# Editing an antibody against Pcc1

The surface this antibody covers runs across a helix and the neighboring strands of transcription factor Pcc1, from Candidatus Marsarchaeota group 2. The structures and outcomes described here are all computational predictions, not experimental measurements.

Target sequence: MYSKRMVRRLWPSPSEVCSVSTSTLGLTEVDAELCVHMVSPAQAESVYWAVLPEVETWPRGATSVRLTLSGSTVCAYIHATRISDMRAALNSVGSWLHVAATLLGEVA

Starting antibody Fv: VH: QVQLQQPGAELVKPGASVKLSCKASGYNFLYDYMNWVKQRPGQGLEWIGNVLPRNGVTNYNEKFKNKATLTVDTSSSTAYMQLSSLTSDDSAFYYCVRTVNLIEPYWGQGTLVTVSA VL: EIVMTQAAPSVPVTPGESVSISCRSSKSLLSYGGINRLNWFLQRPGQSPQLLIYRASDRASGVPDRFSGSGSETAFTLRTSRVEAEDVGVYYCMQVASDTRTFGSGTKLELK

A model of the two together, with the target as the first chain:
Amino acid sequence: MYSKRMVRRLWPSPSEVCSVSTSTLGLTEVDAELCVHMVSPAQAESVYWAVLPEVETWPRGATSVRLTLSGSTVCAYIHATRISDMRAALNSVGSWLHVAATLLGEVA
Amino acid sequence: QVQLQQPGAELVKPGASVKLSCKASGYNFLYDYMNWVKQRPGQGLEWIGNVLPRNGVTNYNEKFKNKATLTVDTSSSTAYMQLSSLTSDDSAFYYCVRTVNLIEPYWGQGTLVTVSA
Amino acid sequence: EIVMTQAAPSVPVTPGESVSISCRSSKSLLSYGGINRLNWFLQRPGQSPQLLIYRASDRASGVPDRFSGSGSETAFTLRTSRVEAEDVGVYYCMQVASDTRTFGSGTKLELK
């Protein structure tokens, strides 16, 4: 289905023209949600409070990070205007969550 | 420019319910908790609760969990608080307050609710 | 629940005087990184509350440097030097160390 539609454009037939592309999108905003589900509410709370200072010192600009705690789950919500900034933010936040969970005795 | 728009006043009867609105603009509504704060005239501040618009998850002050219901409409960037079974003790200013990672830098102007027979 | 206590309901001051307002919590507000999760607000007559200090000691944007916050764990102080007429109002502390929030009862700063 995907590839058939990509090669088909000859004449003004009303058939649906569908091209699916892996090209870079023209973006104005990118949002991401990264959630870590812990074994207990106590672990999640410890991870939340350990990571929060890093989130609070996040450089100002078009990129923002918010950290939330709900039950046994810690979520980070990231807003950026460029994919490269989103990639960098995801790498940083993911590393902070991983390090905090490891150092605070997470049992995977 | 961040704005939190609230109606100036609501007049309601005892036993009824009221739904207060807070229309947000100038920031990404989904990712900041919206808080509600009560202040009776001439008295102090009481935190009622908050809601994260992204997922609708709420936290309530135990005192208010049978009085207030917090919801959001993400399509209109509007937070709502419903107050039920109104009494004279519910007559107060009610503020909506945006939280930025535990910091409350932006307050609405408040809605004065008057409960009068 | 974390109870916040402001023992003084009001403090009379003369313009130009320095003043301190106290706030105590029933539990430690100290969090990871040595950060105390306490905010201070000023509510001027007829206005919404305004954030002055967050994390016990950090001034909010636009707040004059005559305002400062100090303290740790369960005891906190807001100080304003050289009090001005615009500093009149009610000062509230608020804990943000849990998933709930608790305000102190407020301390009214009044000109003598």
């Amino acid at each position: 289905m995907y590839s058939k539609r990509m090669v088909r454009r000859l004449w003004p037939s009303p058939s649906e023209v569908c091209s699916v592309s892996t090209s870079t999108l023209g973006l104005t905003e990118v949002d991401a949600e990264l959630c870590v589900h812990m074994v207990s509410p106590a672990q999640a709370e410890s991870v939340y409070w350990a990571v929060l200072p890093e989130v609070e010192t996040w450089p100002r600009g078009a990129t923002s990070v918010r950290l939330t705690l709900s039950g046994s789950t810690v979520c980070a919500y990231i807003h950026a205007t460029r994919i490269s900034d989103m990639r960098a933010a995801l790498n940083s936040v993911g590393s902070w969550l991983h390090v905090a969970a490891t150092l605070l005795g997470e049992v995977a | 420019q961040v704005q939190l728009q609230q109606p100036g006043a609501e007049l309601v009867k005892p036993g009824a319910s009221v739904k207060l609105s807070c229309k947000a603009s100038g920031y990404n509504f989904l990712y900041d908790y919206m808080n509600w704060v009560k202040q009776r005239p001439g008295q102090g501040l009481e935190w009622i609760g908050n809601v994260l618009p992204r997922n609708g998850v709420t936290n309530y002050n135990e005192k208010f969990k049978n009085k207030a219901t917090l919801t959001v409409d993400t399509s209109s960037s509007t937070a709502y608080m419903q107050l039920s079974s109104l009494t004279s003790d519910d007559s107060a200013f009610y503020y909506c307050v945006r939280t930025v990672n535990l910091i409350e830098p932006y307050w609405g102007q408040g809605t004065l609710v008057t409960v009068s027979a | 629940e974390i109870v916040m206590t402001q023992a003084a309901p009001s403090v009379p001051v003369t313009p130009g005087e320095s003043v301190s307002i106290s706030c105590r919590s029933s539990k430690s507000l100290l969090s990871y990184g040595g950060i105390n999760r306490l905010n201070w607000f000023l509510q001027r007559p007829g206005q919404s509350p305004q954030l002055l200090i967050y994390r016990a000691s950090d001034r909010a944007s636009g707040v004059p440097d005559r305002f400062s916050g100090s303290g740790s764990e369960t005891a906190f102080t807001l100080r304003t030097s050289r009090v001005e007429a615009e500093d009149v109002g009610v000062y509230y502390c608020m804990q943000v160390a849990s998933d709930t929030r608790t305000f102190g009862s407020g301390t009214k700063l009044e000109l003598k």

Heavy-chain residues carry the prefix H:, light-chain residues L:, and target residues no prefix. Numbering is sequential along each chain.

At the start, the light chain and H:L102 cover the helix around W49, L52, P53 and E56. The other heavy-chain contacts lie along the strands, around E33, R66, T68 and Y77. Each candidate is made from the best design so far and compared with it.

## L:A97P

What happens when proline replaces L:A97 in CDR-L3? The candidate ranks far worse. The alanine only grazes W49, and the proline version has no reliable pose. Since so little direct contact is at stake, proline may be forcing the loop into an unsuitable shape.

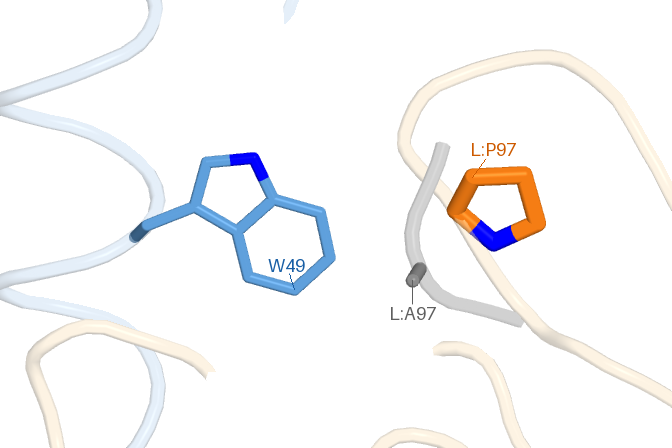
L:A97P near W49, overlaid on the earlier pose, with the old side chain gray, the new one orange and the target blue. Only one of the repeated predictions is pictured each time, with dashes for its possible hydrogen bonds; the discussion ignores those that don't recur across predictions.

## H:V100S and L:R37T

How does the design fare with serine at H:100 in CDR-H3 and threonine at L:37 in CDR-L1? The predicted effect is strongly negative, and the pose becomes uncertain. H:V100 merely brushes R66, whereas L:R37 lies against W49 and L52 and forms a salt bridge with E56. Threonine lacks both that reach and that charge, making it the likelier cause, though the edits are not separated.

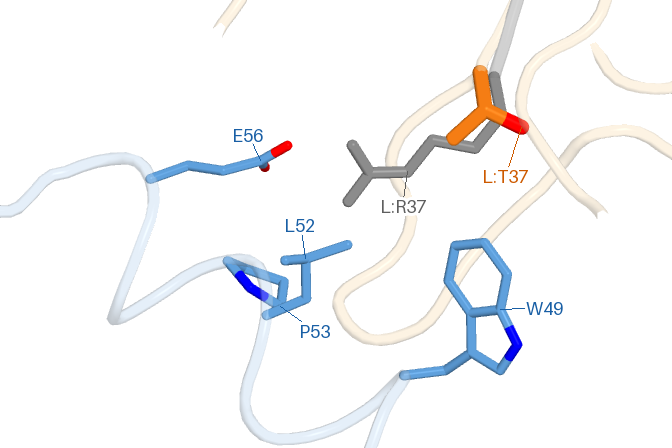
L:R37T with W49, L52, P53 and E56, overlaid on the earlier pose.

## H:Y31E and H:L102Q

What follows from glutamate at H:31 in CDR-H1 and glutamine at H:102 in CDR-H3? The calculation heavily disfavors the pair. Originally the tyrosine rests on Y77 and the leucine on W49 and L52. Polar replacements could undermine either hydrophobic contact, but no dependable pose emerges to show how.

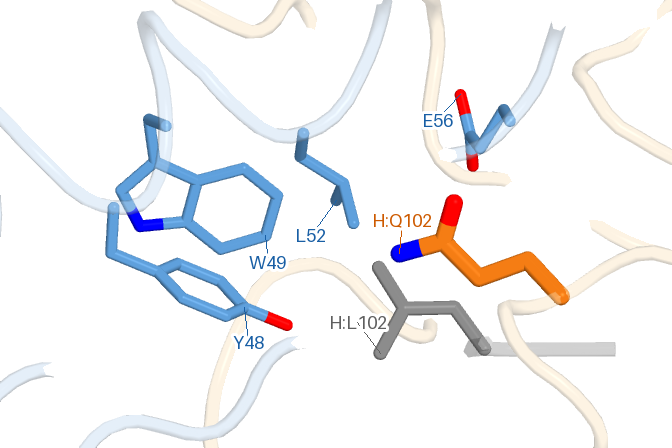
H:L102Q with Y48, W49, L52 and E56, overlaid on the earlier pose.

## L:Y32F and L:I35V

What does trimming a hydroxyl from L:Y32 and a methyl from L:I35 do? These CDR-L1 edits are predicted to strengthen binding, and both are carried forward. Where tyrosine meets W49 and A50, phenylalanine meets S46, W49 and L104. Valine keeps isoleucine's contact with P53. The less polar ring may settle more easily on this largely nonpolar patch, although the credit belongs to the pair.

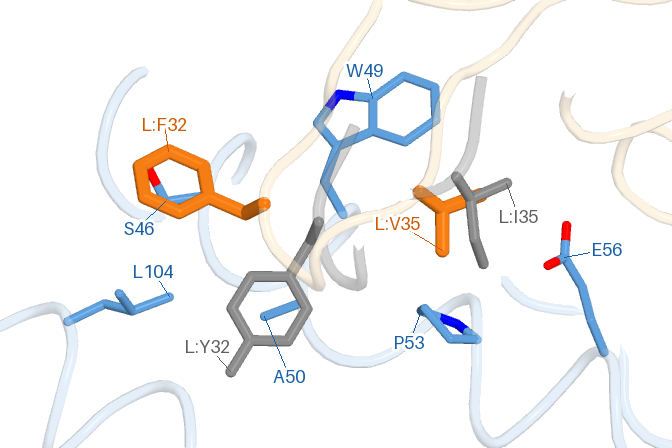
L:Y32F and L:I35V with S46, W49, A50, P53, E56 and L104.

## L:G33I and L:V35I

What if L:G33 becomes isoleucine while L:35 returns to isoleucine? The candidate ranks much worse and cannot be placed with confidence. The glycine skims W49, A50 and P53, and the valine sits on P53. Isoleucine at L:35 is compatible with the starting pose, so suspicion falls on L:33, where a branched side chain may crowd the helix.

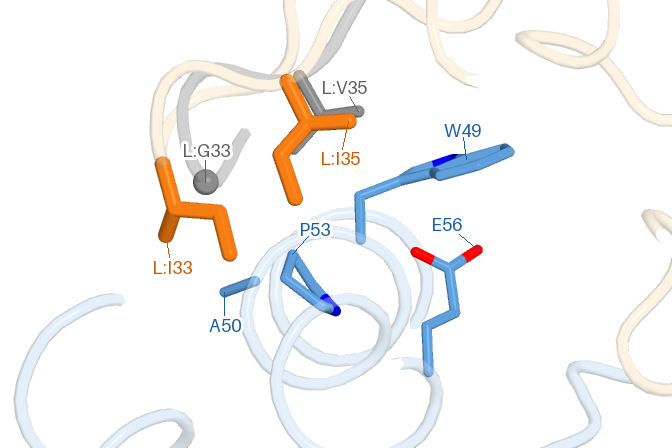
L:G33I and L:V35I with W49, A50, P53 and E56, overlaid on the earlier pose.

## H:V57I and H:L102G

What comes of isoleucine at H:57 in CDR-H2 together with glycine at H:102? The pair is predicted to weaken binding. H:57 only brushes S70 with either side chain, but glycine gives up leucine's packing on W49 and L52. L:F32 also loses S46 and L:V35 loses P53, suggesting that the leucine helps seat the neighboring light-chain loop.

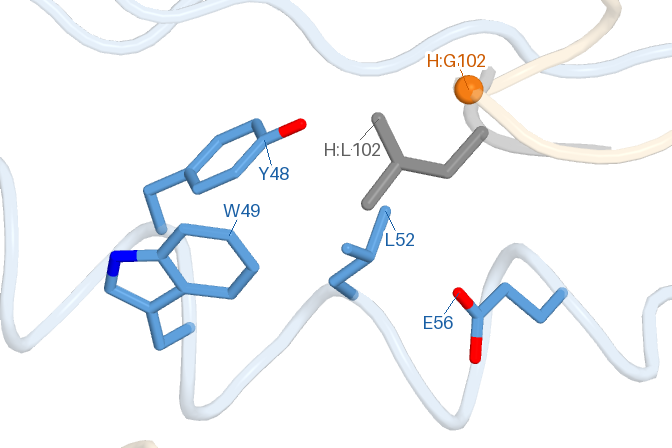
H:L102G with Y48, W49, L52 and E56.

## L:G33F and L:V35I

How does phenylalanine at L:33 fare, again with isoleucine at L:35? The predicted effect is sharply negative, with no trustworthy pose. A ring replaces the glycine beside W49, A50 and P53, while the residue on P53 grows. As before, L:33 may lack room or need glycine's flexibility, though it is never edited alone.

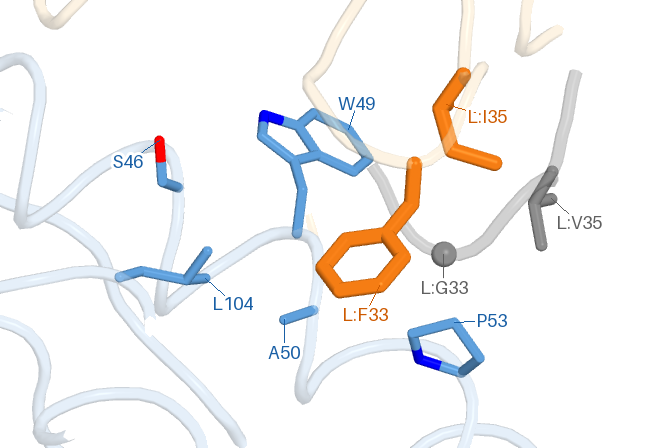
L:G33F and L:V35I with S46, W49, A50, P53 and L104.

## H:P105Y

What is the effect of exchanging H:P105 in CDR-H3 for tyrosine? The calculation favors it, and it joins the best design so far. Neither residue makes lasting contact with the target, although H:Y31 now packs against E33. Direct contacts do not explain the gain, which may come from a change in how the loop is supported.

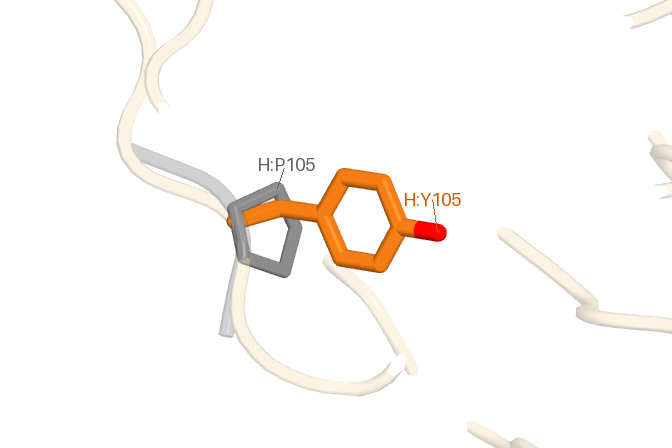
H:P105Y, with no target residue close enough to be drawn.

## H:Y31D

What does aspartate do in place of H:Y31? It is predicted to destabilize the complex. The tyrosine packs on E33 and Y77 and hydrogen-bonds to E33, while aspartate only grazes R66 and Y77. H:R54 also loses its packing and salt bridge with E33. A short acid cannot supply the ring's surface and may repel E33.

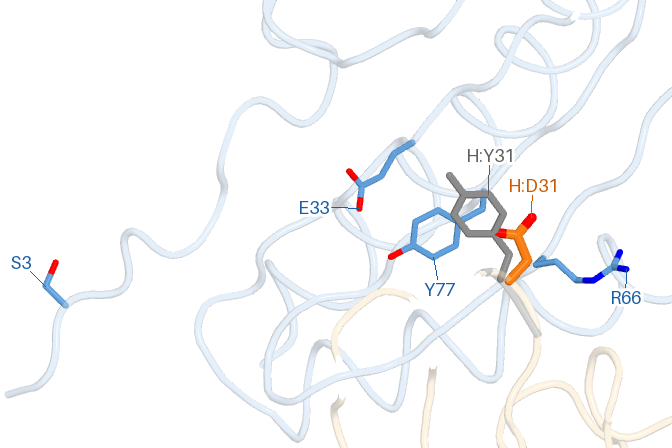
H:Y31D with S3, E33, R66 and Y77.

## H:I103F

How does a phenylalanine ring compare with H:I103 in CDR-H3? It ranks worse. Both side chains lie against E56, so the differences appear elsewhere: L:F32 picks up W49, which it had lost, but H:Y31 lets go of E33 and H:N101 leaves L52. The extra bulk may shift the antibody without adding useful contact of its own.

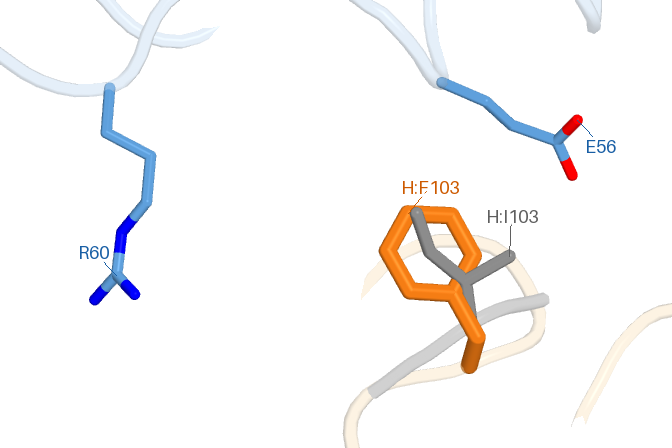
H:I103F with E56 and R60.

## H:R98W and H:N101M

What happens with tryptophan at H:98 and methionine at H:101, both in CDR-H3? The pair is disfavored by the calculation. Tryptophan removes a positive charge near R66 but makes no stable contact. Methionine keeps L52 and R66 and adds V55 and E56, yet cannot reproduce asparagine's hydrogen bonds to the backbone of V65 and L67.

H:Y33 also loses T68, H:R54 its packing on E33, and L:F32 its contact with S46. The backbone bonds may matter more than the added packing, though tryptophan could also be responsible.

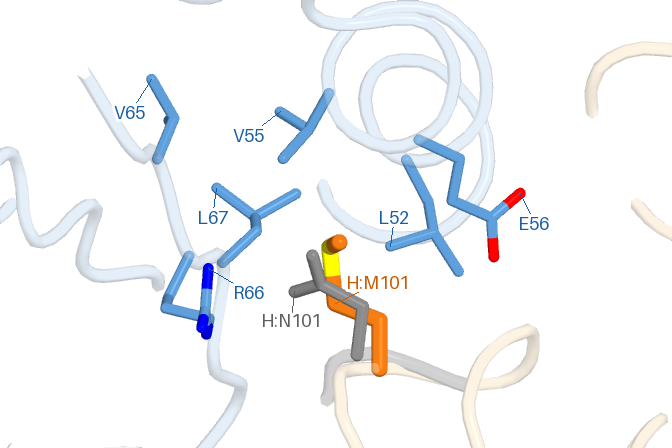
H:N101M with L52, V55, E56, V65, R66 and L67.

## H:Y33T

What if H:Y33 in CDR-H1 becomes threonine? This edit alone is predicted to weaken binding greatly, leaving the pose unresolved. The tyrosine lies on T68. Threonine retains a hydroxyl but probably falls short of the strand, and the ring may also support the surrounding loops.

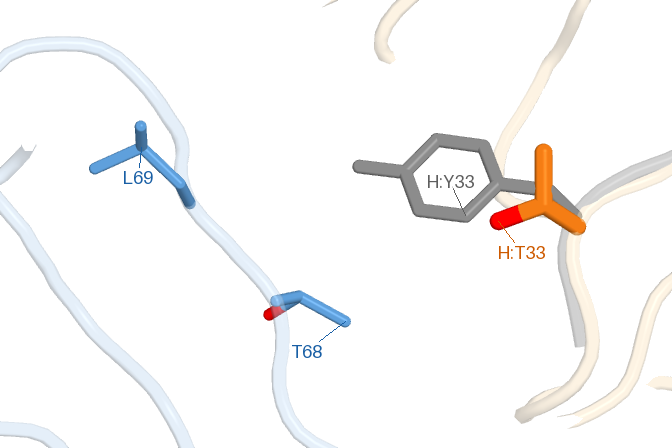
H:Y33T with T68 and L69, overlaid on the earlier pose.

## H:I103K and L:F32M

How do lysine at H:103 and methionine at L:32 fare together? They rank far worse and yield no convincing pose. Beforehand, the isoleucine rests against E56 and the phenylalanine against S46 and L104. Lysine might seem suited to E56, but any attraction fails to rescue this candidate. Losing either the branched side chain or the rigid ring could be to blame.

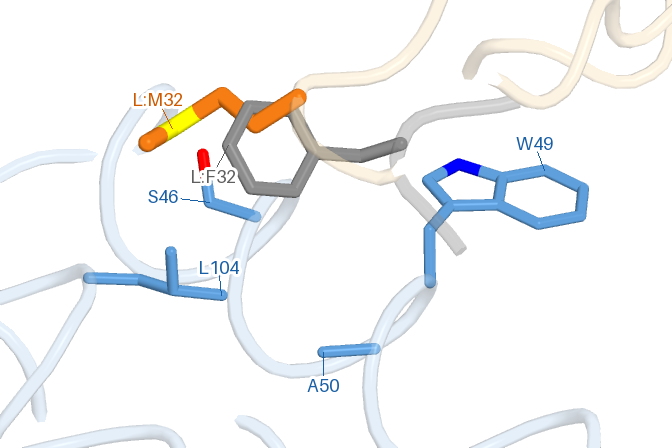
L:F32M with S46, W49, A50 and L104.

## L:R37L and L:A97I

What follows from leucine at L:37 and isoleucine at L:97? The pair is predicted to destabilize the complex severely, and its placement is uncertain. Leucine might mimic arginine's packing on W49 and L52, but it cannot form the salt bridge with E56. Isoleucine adds bulk where alanine just reaches W49. Both positions figure in earlier large setbacks, so either could account for this one.

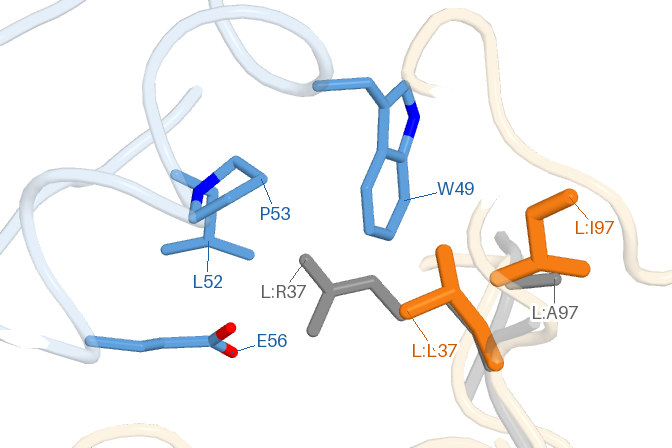
L:R37L and L:A97I with W49, L52, P53 and E56, overlaid on the earlier pose.

## H:Y31V and H:L102F

What results from valine at H:31 and phenylalanine at H:102? The predicted effect is negative. Phenylalanine preserves the contacts with W49 and L52. Valine touches R66 and Y77 but drops tyrosine's packing and hydrogen bond with E33. H:Y33 also loses T68, H:R54 its packing on E33, and H:N101 its contact with L52. This resembles the cost of shortening H:31 to aspartate, although the larger H:102 may contribute.

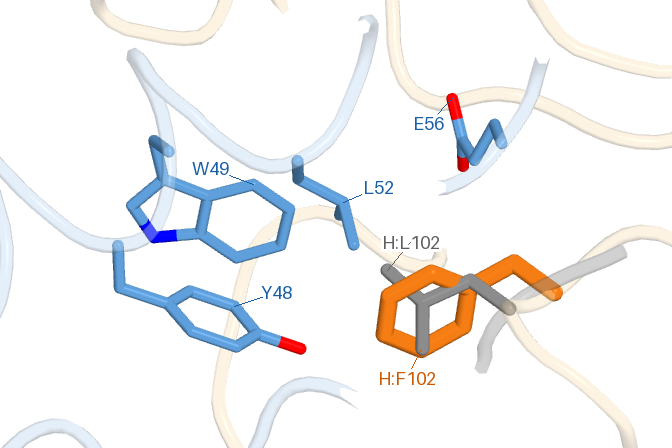
H:L102F with Y48, W49, L52 and E56.

## H:R54K and L:D99T

What do lysine at H:54 in CDR-H2 and threonine at L:99 in CDR-L3 bring? The pair is predicted to stabilize the complex, and both edits are kept. Arginine packs on E33 and Y77 and forms a salt bridge with E33, which lysine hardly reaches. Threonine lightly touches E45, W49 and L69, where aspartate has no steady contact.

New hydrogen bonds join H:N28 to Y77, H:Y33 to the L69 backbone and H:N55 to S70. Meanwhile H:Y31 loses its hydrogen bond to E33, H:N101 its packing on R66, and L:S31 its packing on W49. A better fit along the strands may outweigh these losses, and removing an acid near E45 may help, but neither edit is tested alone.

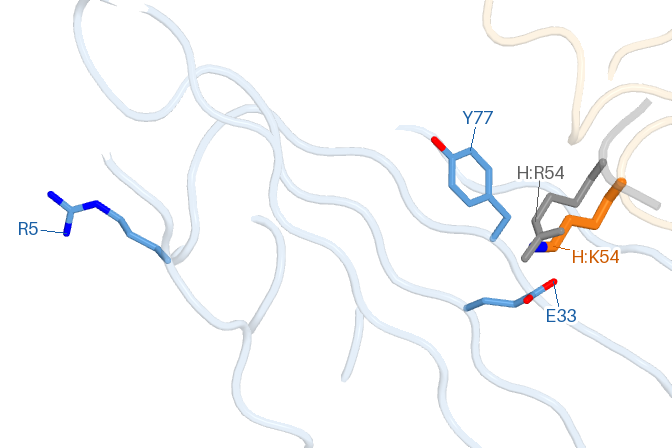
H:R54K with R5, E33 and Y77.

## H:L102I

What changes when H:L102 becomes its isomer, isoleucine? The predicted effect is about neutral, and leucine stays. Both cover W49 and L52, while neighboring H:N101 trades packing on L52 for R66. Hydrophobic bulk seems to matter more here than the position of the branch.

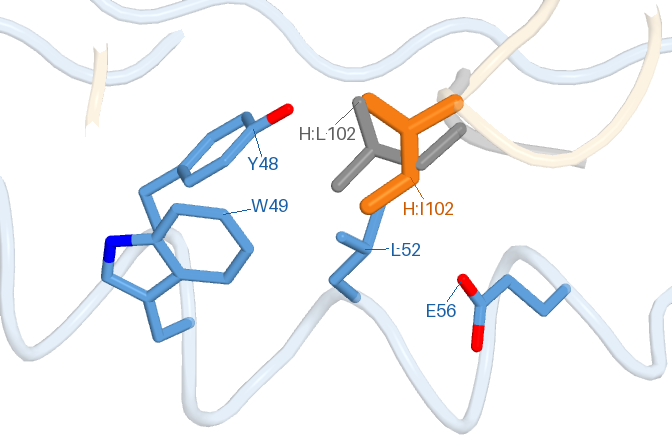
H:L102I with Y48, W49, L52 and E56.

## L:S31R and L:R55K

How does the design respond to arginine at L:31 in CDR-L1 and lysine at L:55 in CDR-L2? It ranks worse. The new arginine packs on W49, which serine only grazes, and lysine keeps the salt bridge with E56 while also packing against it. However, H:N55 and H:V57 both lose S70, and H:N101 exchanges L52 for R66. Closer contact on the helix may come at the expense of the strands.

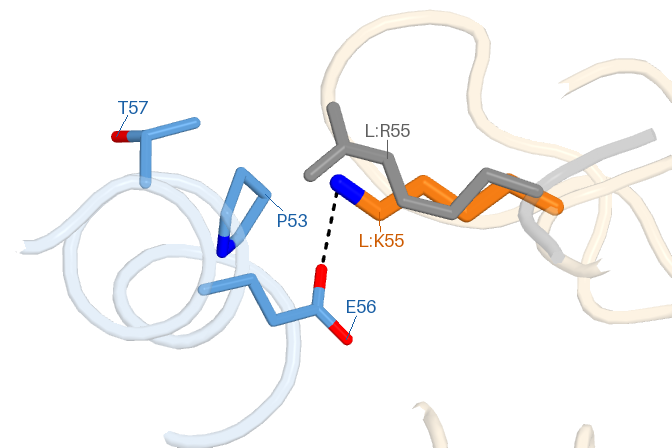
L:R55K with P53, E56 and T57.

## What this target wants from a binder

The best design overall carries L:Y32F, L:I35V, H:P105Y, H:R54K and L:D99T. It ranks far better than the start, and its interface is predicted with confidence.

Final antibody Fv: VH: QVQLQQPGAELVKPGASVKLSCKASGYNFLYDYMNWVKQRPGQGLEWIGNVLPKNGVTNYNEKFKNKATLTVDTSSSTAYMQLSSLTSDDSAFYYCVRTVNLIEYYWGQGTLVTVSA VL: EIVMTQAAPSVPVTPGESVSISCRSSKSLLSFGGVNRLNWFLQRPGQSPQLLIYRASDRASGVPDRFSGSGSETAFTLRTSRVEAEDVGVYYCMQVASTTRTFGSGTKLELK

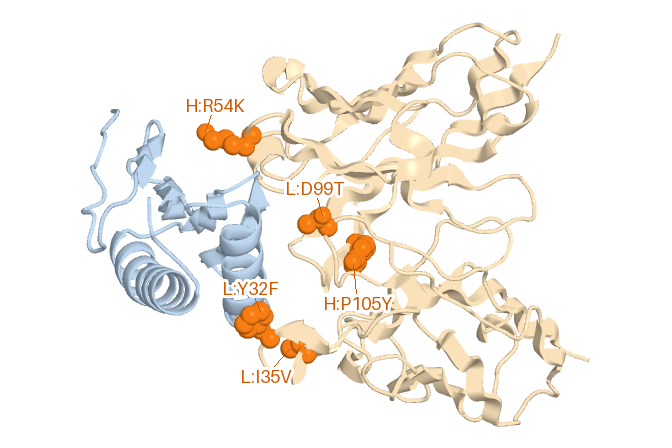
The whole final complex, with the target pale blue, the antibody pale orange and side chains that differ from the start as orange spheres.

On the helix, the predictions favor nonpolar cover: leucine or isoleucine at H:102 over W49 and L52, and phenylalanine at L:32 over W49, A50 and L104, paired with valine at L:35 on P53. E56 is met by the positive charges of L:R37 and L:R55 and the compact side chain of H:I103.

On the strands, they favor rings and well-placed hydrogen bonds. H:Y31 covers Y77, H:Y33 covers T68 and bonds to the L69 backbone, and H:N101 bonds to the backbone of V65 and L67. H:N28 and H:N55 add bonds to Y77 and S70. The acids H:D32 and H:E104 pair with R66 and R60, though neither is varied, while the salt bridge to E33 appears dispensable. Away from the target, tyrosine is preferred to proline at H:105.

The predictions argue against shortening H:Y31 or H:Y33, placing proline at L:97 or enlarging H:I103 to phenylalanine. With less certainty, because the edits come in pairs, they also discourage bulk at L:G33, loss of the charge at L:R37, loss of the hydrogen bonds at H:N101, and glycine or a polar side chain at H:102.